# Tuning a nanobody against a bacterial SH3 domain protein

The target is a bacterial dipeptidyl-peptidase SH3 domain-containing protein from Sphingomonadaceae, and the sequence used here may be just one domain of it.

Target sequence: MGERPDPARHAYRKDLADVALAGRVIASHFAAPRSKTLSSAADLHQSPDENSERVARLDEGAPFAMLDSRGGWAWGYGGEDRKVGYVRVDALNG

The binder is a nanobody, a single antibody domain of 122 residues.

Starting design: QVQLVESGGGLVQAGGSLRLSCAASGLTSSIDVMGWFRQAPGKEREFVAAIQRAGNTQYADSVKGRFTISRDNSKNTQYLQMNSLKPEDTAVYYCAAYARRSRYTFDGELYWGQGTQVTVSS

Here is the predicted structure of the unmutated complex.
């Protein structure tokens, strides 16, 4: 495995990382993902901004493993492919 | 000083069960996330299981359905029930915990235990 995990598939940023990455990344905080499901189709974005680059389109019913939720945006792993990005909280169940 | 102390490791035959415990001491704040990692000789440390304060759990695919993590928040202790053990589960198991450095700060720290050996014989 390389020195740094691929950020497109491993959820870490300076302030927060998936606890499964402990010992592999440096982050101020760690969390375990919470399982969510898309209640409506939505775009997965690279940043918490509707105008930011779209990483993927997630269909209704797709899984989303959420690590953080703030400012109307959820961050985590989107879809069966588990791509890292942001989705509107309004698009998630629960 | 924060310390994590694992217990419950040992030698067990394939198909058997073990229960690991990890007790945290020296904390002045609650533990947000607790978990287990393992490392077999010649391999990188890998994630096994984690549990958040609210009770949400996550498991590595290789242990789903066989291992169960739980926590007792009043004792700052977590448990890993390991059933249907396989020789591939042989490793040193490390307890981990993420908690604030004190109740007056927002900064957290990831703490590690010393590890406990689990050996599963065929």
């Amino acid at each position: 495995m390389g020195e740094r995990p691929d950020p497109a598939r491993h959820a870490y940023r300076k302030d927060l990382a998936d606890v499964a990455l402990a010992g592999r990344v440096i982050a101020s905080h760690f969390a375990a993902p919470r399982s969510k499901t898309l209640s409506s189709a939505a775009d997965l974005h690279q940043s918490p901004d509707e105008n930011s680059e779209r990483v993927a389109r997630l269909d209704e019913g797709a899984p989303f493993a959420m690590l953080d939720s703030r400012g109307g945006w959820a961050w985590g792993y989107g879809g069966e492919d588990r791509k890292v990005g942001y989705v509107r909280v309004d698009a998630l169940n629960g | 000083q924060v310390q994590l102390v694992e217990s419950g490791g040992g030698l067990v035959q394939a198909g058997g069960s073990l229960r690991l415990s990890c007790a945290a001491s020296g904390l002045t704040s609650s533990i947000d996330v607790m978990g287990w990692f393992r490392q077999a000789p010649g391999k990188e440390r890998e994630f096994v299981a984690a549990i958040q304060r609210a009770g949400n759990t996550q498991y590595a695919d290789s242990v789903k359905g066989r291992f169960t993590i739980s926590r007792d928040n009043s004792k700052n202790t977590q448990y890993l029930q390991m059933n249907s053990l396989k020789p591939e589960d042989t490793a040193v198991y490390y307890c981990a915990a993420y908690a604030r450095r004190s109740r007056y700060t927002f900064d957290g720290e990831l703490y590690w235990g010393q590890g406990t050996q689990v050996t599963v014989s065929s």

Residues are numbered sequentially along each chain, without an antibody numbering scheme. The site on the target combines strand residues H29, F30, A31 and R34 with loop residues V19, A20, A22, G23, S28, A32 and P33. It is largely nonpolar, with a few polar groups and a positive charge at R34.

At the start, the nanobody's framework residues F37, F47 and W112, along with L110 in CDR3, cover the target's A20 and A22. V33 in CDR1 rests against the target's V19 and A31. CDR2 runs beside target residues A32 to R34, while Y98 in CDR3 meets S28 to F30.

All structures and binding effects here come from computation, and none has been measured. Each trial makes one or more replacements in the working design, the best version so far, and is compared with it.

## Trial 1: Q52D

The binder's Q52, in CDR2, lies against the target's A32. Replacing it with aspartate is predicted to strengthen binding greatly.

D52 forms a salt bridge with the target's R34. The likely reason for the gain is that a neutral side chain making a simple packing contact gives way to a negative one within reach of an arginine. Q52D enters the working design.

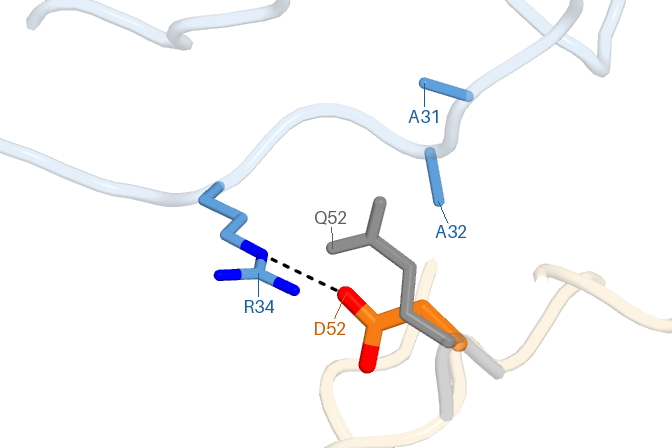
Q52D near the target's A31, A32 and R34, with the old side chain in gray, the new one in orange and target residues in blue. Here and below, any dashes link polar atoms that lie close in one sampled model; the text goes by what most predictions agree on, which may be fewer bonds.

## Trial 2: N56S

N56, also in the binder's CDR2, only grazes the target's R34 at this stage. With serine in its place, the nanobody is expected to be a weaker binder.

S56 makes only faint contact with the target's P33, R34 and S35. Elsewhere, the binder's Y98 loses its hydrogen bond to the backbone of target S28. Serine may be too short to engage this edge of the site, though the local contacts say little about why. N56 stays.

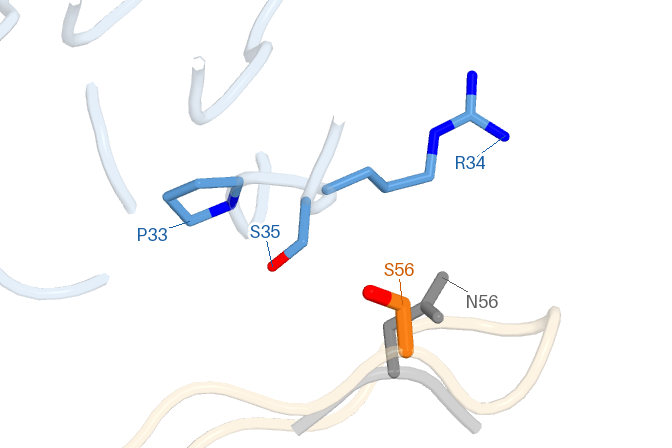
N56S beside the target's P33, R34 and S35.

## Trial 3: A54D + E109R

The binder's A54, in CDR2, just brushes the target's R34, and E109, in CDR3, has no consistent contact with the target. Together, the replacements are expected to help binding.

D54 makes a salt bridge with R34, while R109 remains without a stable partner. An arginine spreads its charge over a broad guanidinium group that can engage several acids, so the new bridge is a plausible explanation. However, neither replacement is tested alone, and the credit cannot be divided. Both are carried forward.

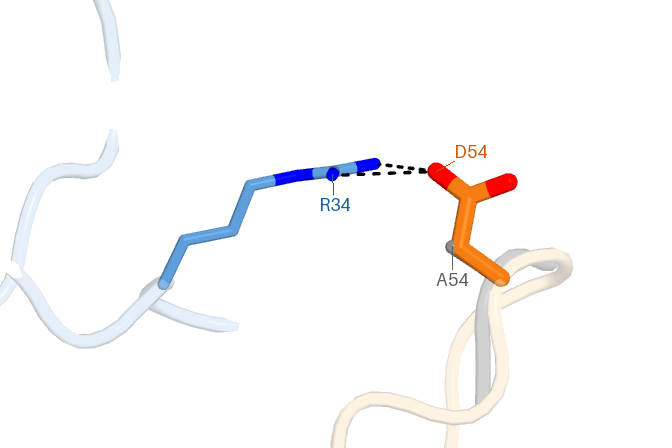
A54D with the target's R34.

## Trial 4: Y98V

Y98, in the binder's CDR3, hydrogen-bonds to the target's H29 and lies against H29 and F30. Swapping it for valine leaves predicted binding about the same.

V98 touches the target's V19 and F30, and the nanobody settles into a different position. Binder residues V33, R101 and F106 gain contacts with the target's A32, H29 and R34, respectively. Meanwhile, V33 leaves target V19, D52 loses its salt bridge, and N56 loses a hydrogen bond it had been making to the backbone of target P33. Gains and losses appear to cancel in this design, and the tyrosine is kept.

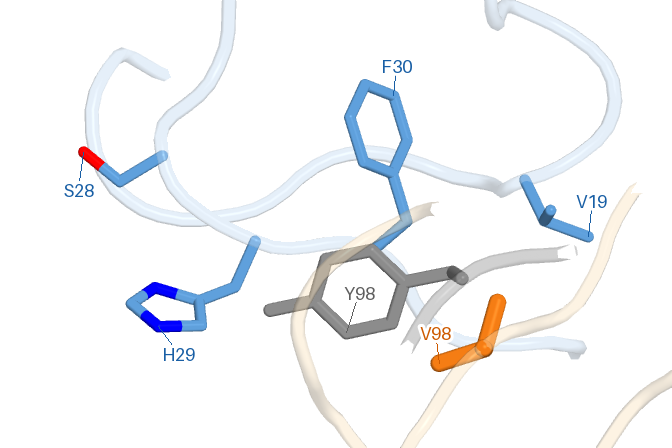
Y98V among the target's V19, S28, H29 and F30.

## Trial 5: Y98E

Here the same binder tyrosine, with its hydrogen bond to the target's H29 and its ring against H29 and F30, becomes glutamate. This is expected neither to help nor to hurt binding appreciably.

E98 preserves the hydrogen bond and touches the same target residues. The binder's G108 also gains a backbone-to-backbone hydrogen bond with target S28. Glutamate seems long and polar enough to cover much of the tyrosine's role, but it offers no clear advantage and is not adopted.

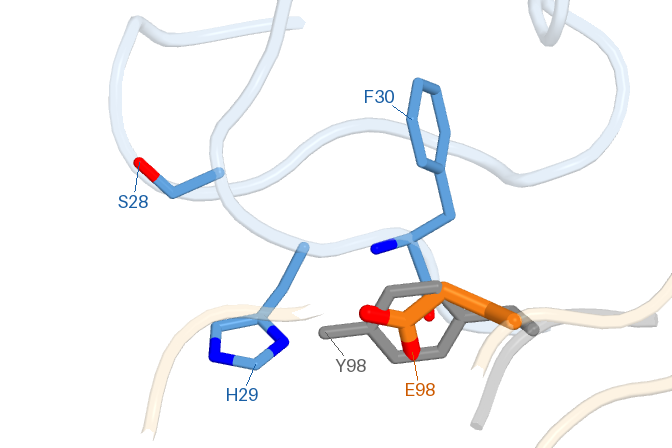
Y98E next to the target's S28, H29 and F30.

## Trial 6: A50Q

A50, in the binder's CDR2, makes glancing contact with the target's V19. Glutamine at this position is predicted to weaken binding sharply.

The complex can no longer be modelled with confidence, so there are no reliable new contacts to read. One possibility is that a long polar side chain finds neither room nor a hydrogen-bond partner beside the valine. The working design keeps A50.

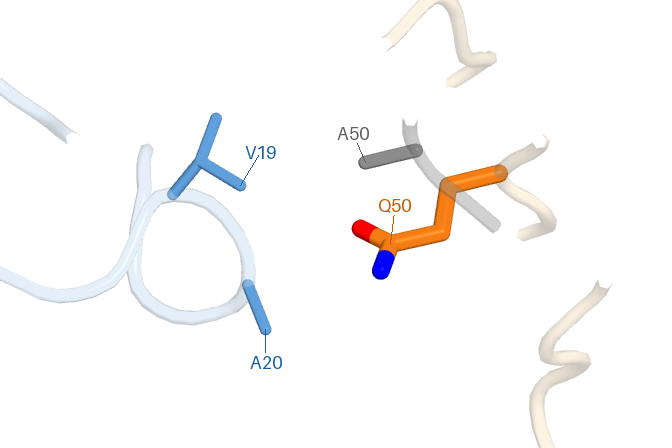
A50Q near the target's V19 and A20.

## Trial 7: N56T + Y98V

The binder's N56 hydrogen-bonds to the backbone of target P33 and rests against R34, while Y98 bonds to target H29 and contacts H29 and F30. The double variant is expected to bind about as well as the working design.

T56 has no lasting target contact, and V98 again meets V19 and F30 as the nanobody repositions. The binder's V33 trades target V19 for A32, F37 leaves target A20, and D54 loses its salt bridge. The binder's R101 reaches target H29 but also approaches the like-charged R70 of the target.

As with Y98V alone, this looks like an even exchange of contacts. Neither replacement is kept.

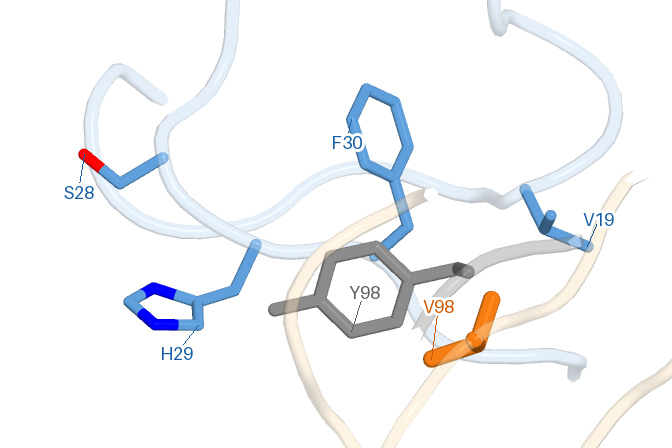
Y98V, from the pair N56T + Y98V, with the target's V19, S28, H29 and F30.

## Trial 8: G108N

G108, in the binder's CDR3, skims the target's S28 and H29. The asparagine variant is expected to be a much weaker binder.

N108 makes equally marginal contact with those residues. Farther away, the binder's Q58 gains a hydrogen bond to target D18, but N56 loses its hold on P33 and R34. Glycine fits tight spaces and allows unusual backbone angles, so a side chain here may disturb the loop and the way the nanobody sits. G108 is retained.

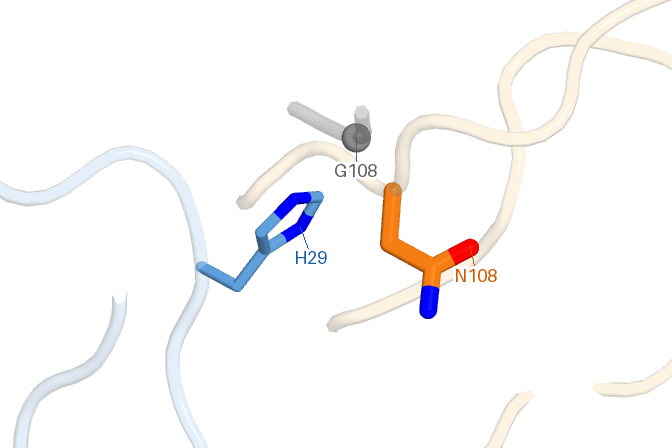
G108N beside the target's H29.

## Trial 9: Y98F

This replacement removes the hydroxyl from the binder's Y98, which hydrogen-bonds to target H29 and lies against H29 and F30. Predicted binding is essentially unchanged.

F98 keeps the ring contacts without the hydrogen bond, and the binder's L110 loses a contact with target F30. That suggests the bond to H29 contributes little net benefit in this design. Y98 remains in place.

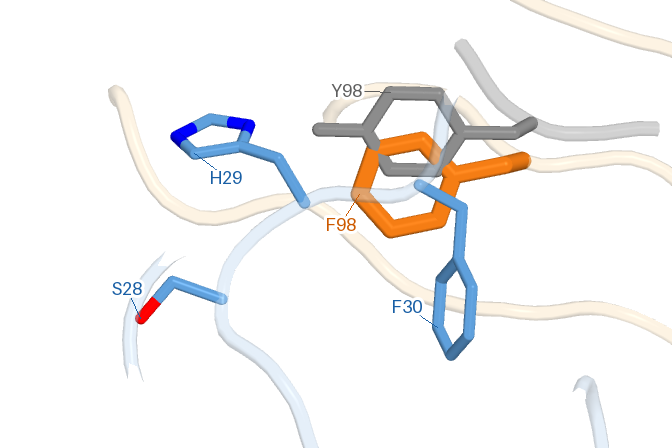
Y98F alongside the target's S28, H29 and F30.

## Trial 10: G108L

The binder's G108, at the fringe of the target's S28 and H29, now becomes leucine. The replacement is expected to hurt binding badly.

No trustworthy arrangement of the complex emerges. Since both polar asparagine and nonpolar leucine fare poorly, the trouble is more likely size or backbone geometry than polarity. The glycine stays.

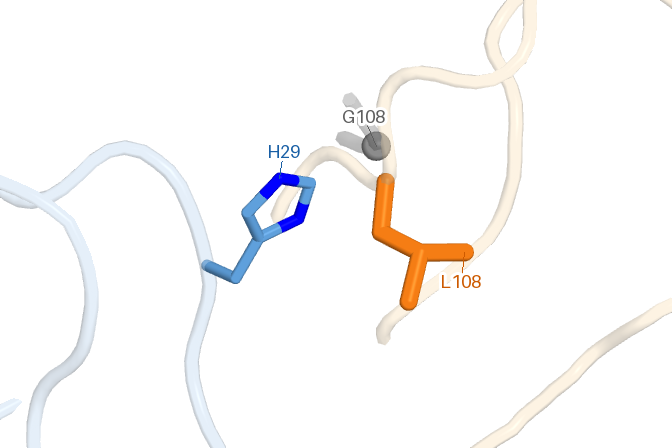
G108L near the target's H29.

## Trial 11: Q58N

Q58, in the binder's CDR2, touches the target's P33 and hydrogen-bonds to its backbone. Shortening it to asparagine is predicted to strengthen binding.

N58 makes the same interactions, so the contacts alone do not explain the gain. Perhaps the shorter amide gives up less freedom when it forms the bond. Q58N joins the working design.

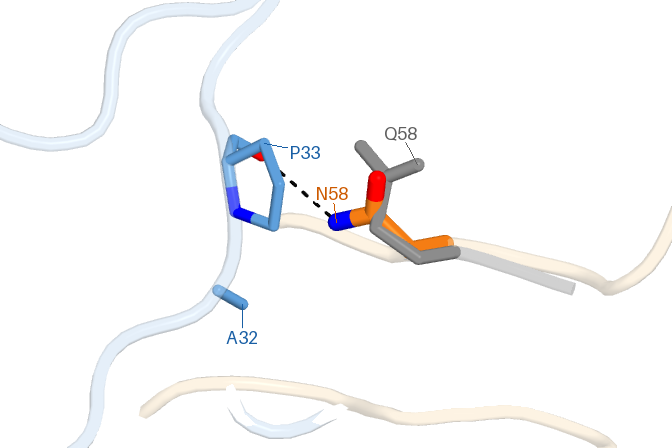
Q58N with the target's A32 and P33.

## Trial 12: N56S

Serine is tried at binder position 56 in the updated design, where N56 bonds to the backbone of target P33 and leans on R34. The replacement is predicted to weaken binding.

S56 only brushes P33, and both interactions disappear. As in trial 2, the likely problem is serine's short reach. The asparagine is kept.

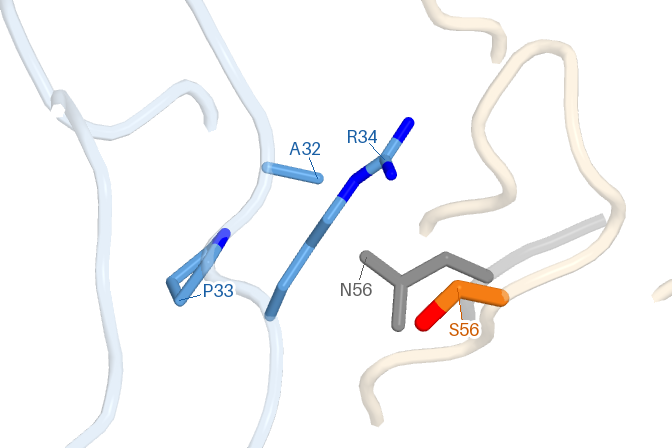
N56S near the target's A32, P33 and R34.

## Trial 13: N58L + L110F

The binder's N58 contacts target P33 and hydrogen-bonds to its backbone, while L110, in CDR3, sits against target A22. This pair is expected to make a far weaker binder.

L58 still touches P33 but cannot form the side-chain hydrogen bond. F110 spreads across the target's V19, A22 and F30. The binder's Y98 gives up its hydrogen bonds to the target's H29 and S28 backbone for one to the F30 backbone. The binder's F106 loses its backbone bond to H29, and D54 gains packing against R34.

The added nonpolar contact apparently fails to offset the disrupted hydrogen bonds, though either replacement could be responsible. Both are dropped.

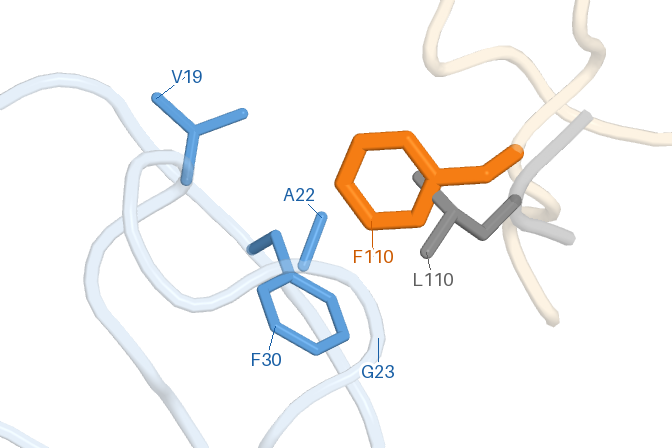
L110F, from the pair N58L + L110F, with the target's V19, A22, G23 and F30.

## Trial 14: L110I

The binder's L110, resting on the target's A22, becomes its isomer isoleucine. Little change in binding is predicted.

I110 keeps the A22 contact and also reaches target F30. Either aliphatic shape seems to suit this nonpolar patch, and the extra contact brings no evident benefit. The working design retains leucine.

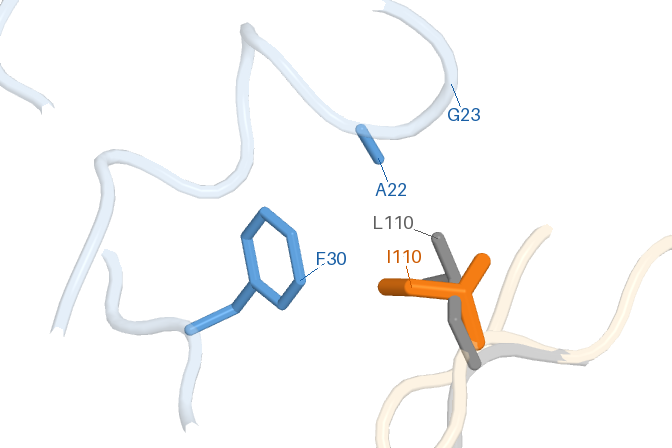
L110I against the target's A22, G23 and F30.

## Trial 15: N56S + Y98W

The binder's N56 engages the target's P33 backbone and R34. Y98 lies against target H29 and F30, with hydrogen bonds to H29 and the S28 backbone. Replacing both is expected to hurt binding severely.

The prediction yields no dependable placement of the nanobody. N56S alone is already unfavorable, and the bulky tryptophan may add a poor fit, but Y98W is not tested separately. Neither is carried forward.

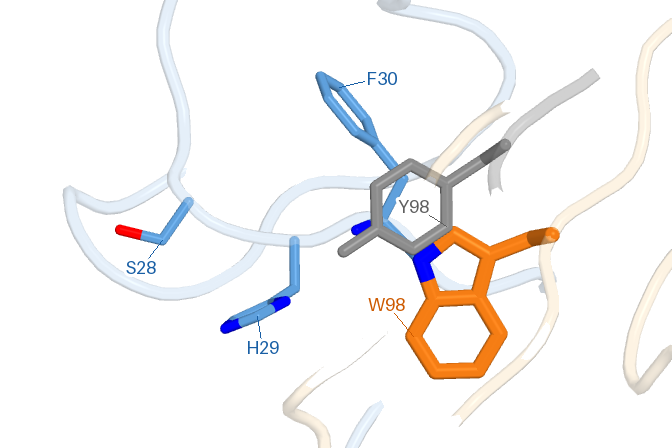
Y98W, from the pair N56S + Y98W, by the target's S28, H29 and F30.

## Trial 16: Y98V

Valine is tried at binder position 98 with N58 now present. The outgoing tyrosine contacts the target's H29 and F30 and hydrogen-bonds to H29 and the S28 backbone. The variant is predicted to weaken binding substantially.

V98 meets the target's V19 and F30, and the nanobody moves as in trial 4. The binder's V33, R101 and F106 make the same new contacts, while V33 leaves V19, D52 loses its salt bridge and N56 loses its bond to P33.

A trade that was neutral earlier is costly here. Possibly the rearrangement forfeits the benefit of Q58N, along with the S28 bond that Y98 makes in this design. Y98 stays.

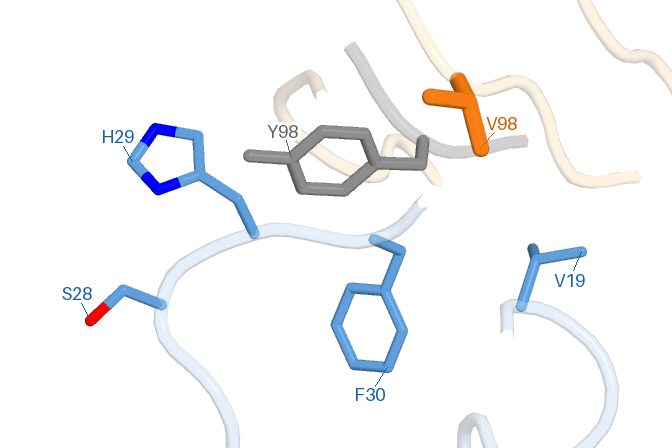
Y98V in the N58 design, with the target's V19, S28, H29 and F30.

## The resulting design

The best design carries Q52D + A54D + Q58N + E109R. It is expected to be a much stronger binder than the starting nanobody, and its interface is modelled with confidence.

Final design: QVQLVESGGGLVQAGGSLRLSCAASGLTSSIDVMGWFRQAPGKEREFVAAIDRDGNTNYADSVKGRFTISRDNSKNTQYLQMNSLKPEDTAVYYCAAYARRSRYTFDGRLYWGQGTQVTVSS

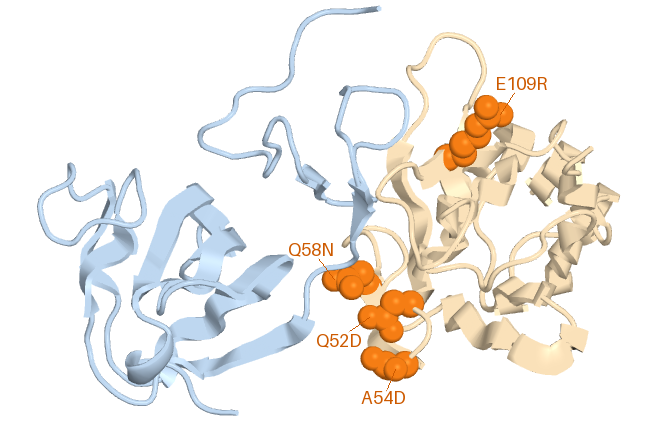
The whole final complex, with the target in pale blue, the binder in pale orange and the side chains that differ from the start as orange spheres.

## What this target wants from a binder

The predictions favor negative charge beside the target's R34. The binder's D52 has the clearest support, while D54 is supported only together with R109. Along the target's P33 backbone, they favor asparagine at binder positions 56 and 58.

The target's V19, A20, A22 and A31 are covered by nonpolar binder side chains: V33, F37, F47, L110 and W112. Of these, only position 110 is varied, and isoleucine serves about as well as leucine.

At the target's S28, H29 and F30, the predictions support keeping the binder's Y98, with the backbone of F106 also bonding to H29. Phenylalanine, glutamate and valine match tyrosine before Q58N, but valine fares far worse afterward, so a tolerated replacement needs rechecking whenever the design changes.

The predictions argue against serine at binder position 56, glutamine at 50, and asparagine or leucine at 108, as well as the pairs N58L + L110F and N56S + Y98W. Overall, they favor short acids and amides in CDR2, an intact nonpolar patch, and small residues left in place at A50 and G108.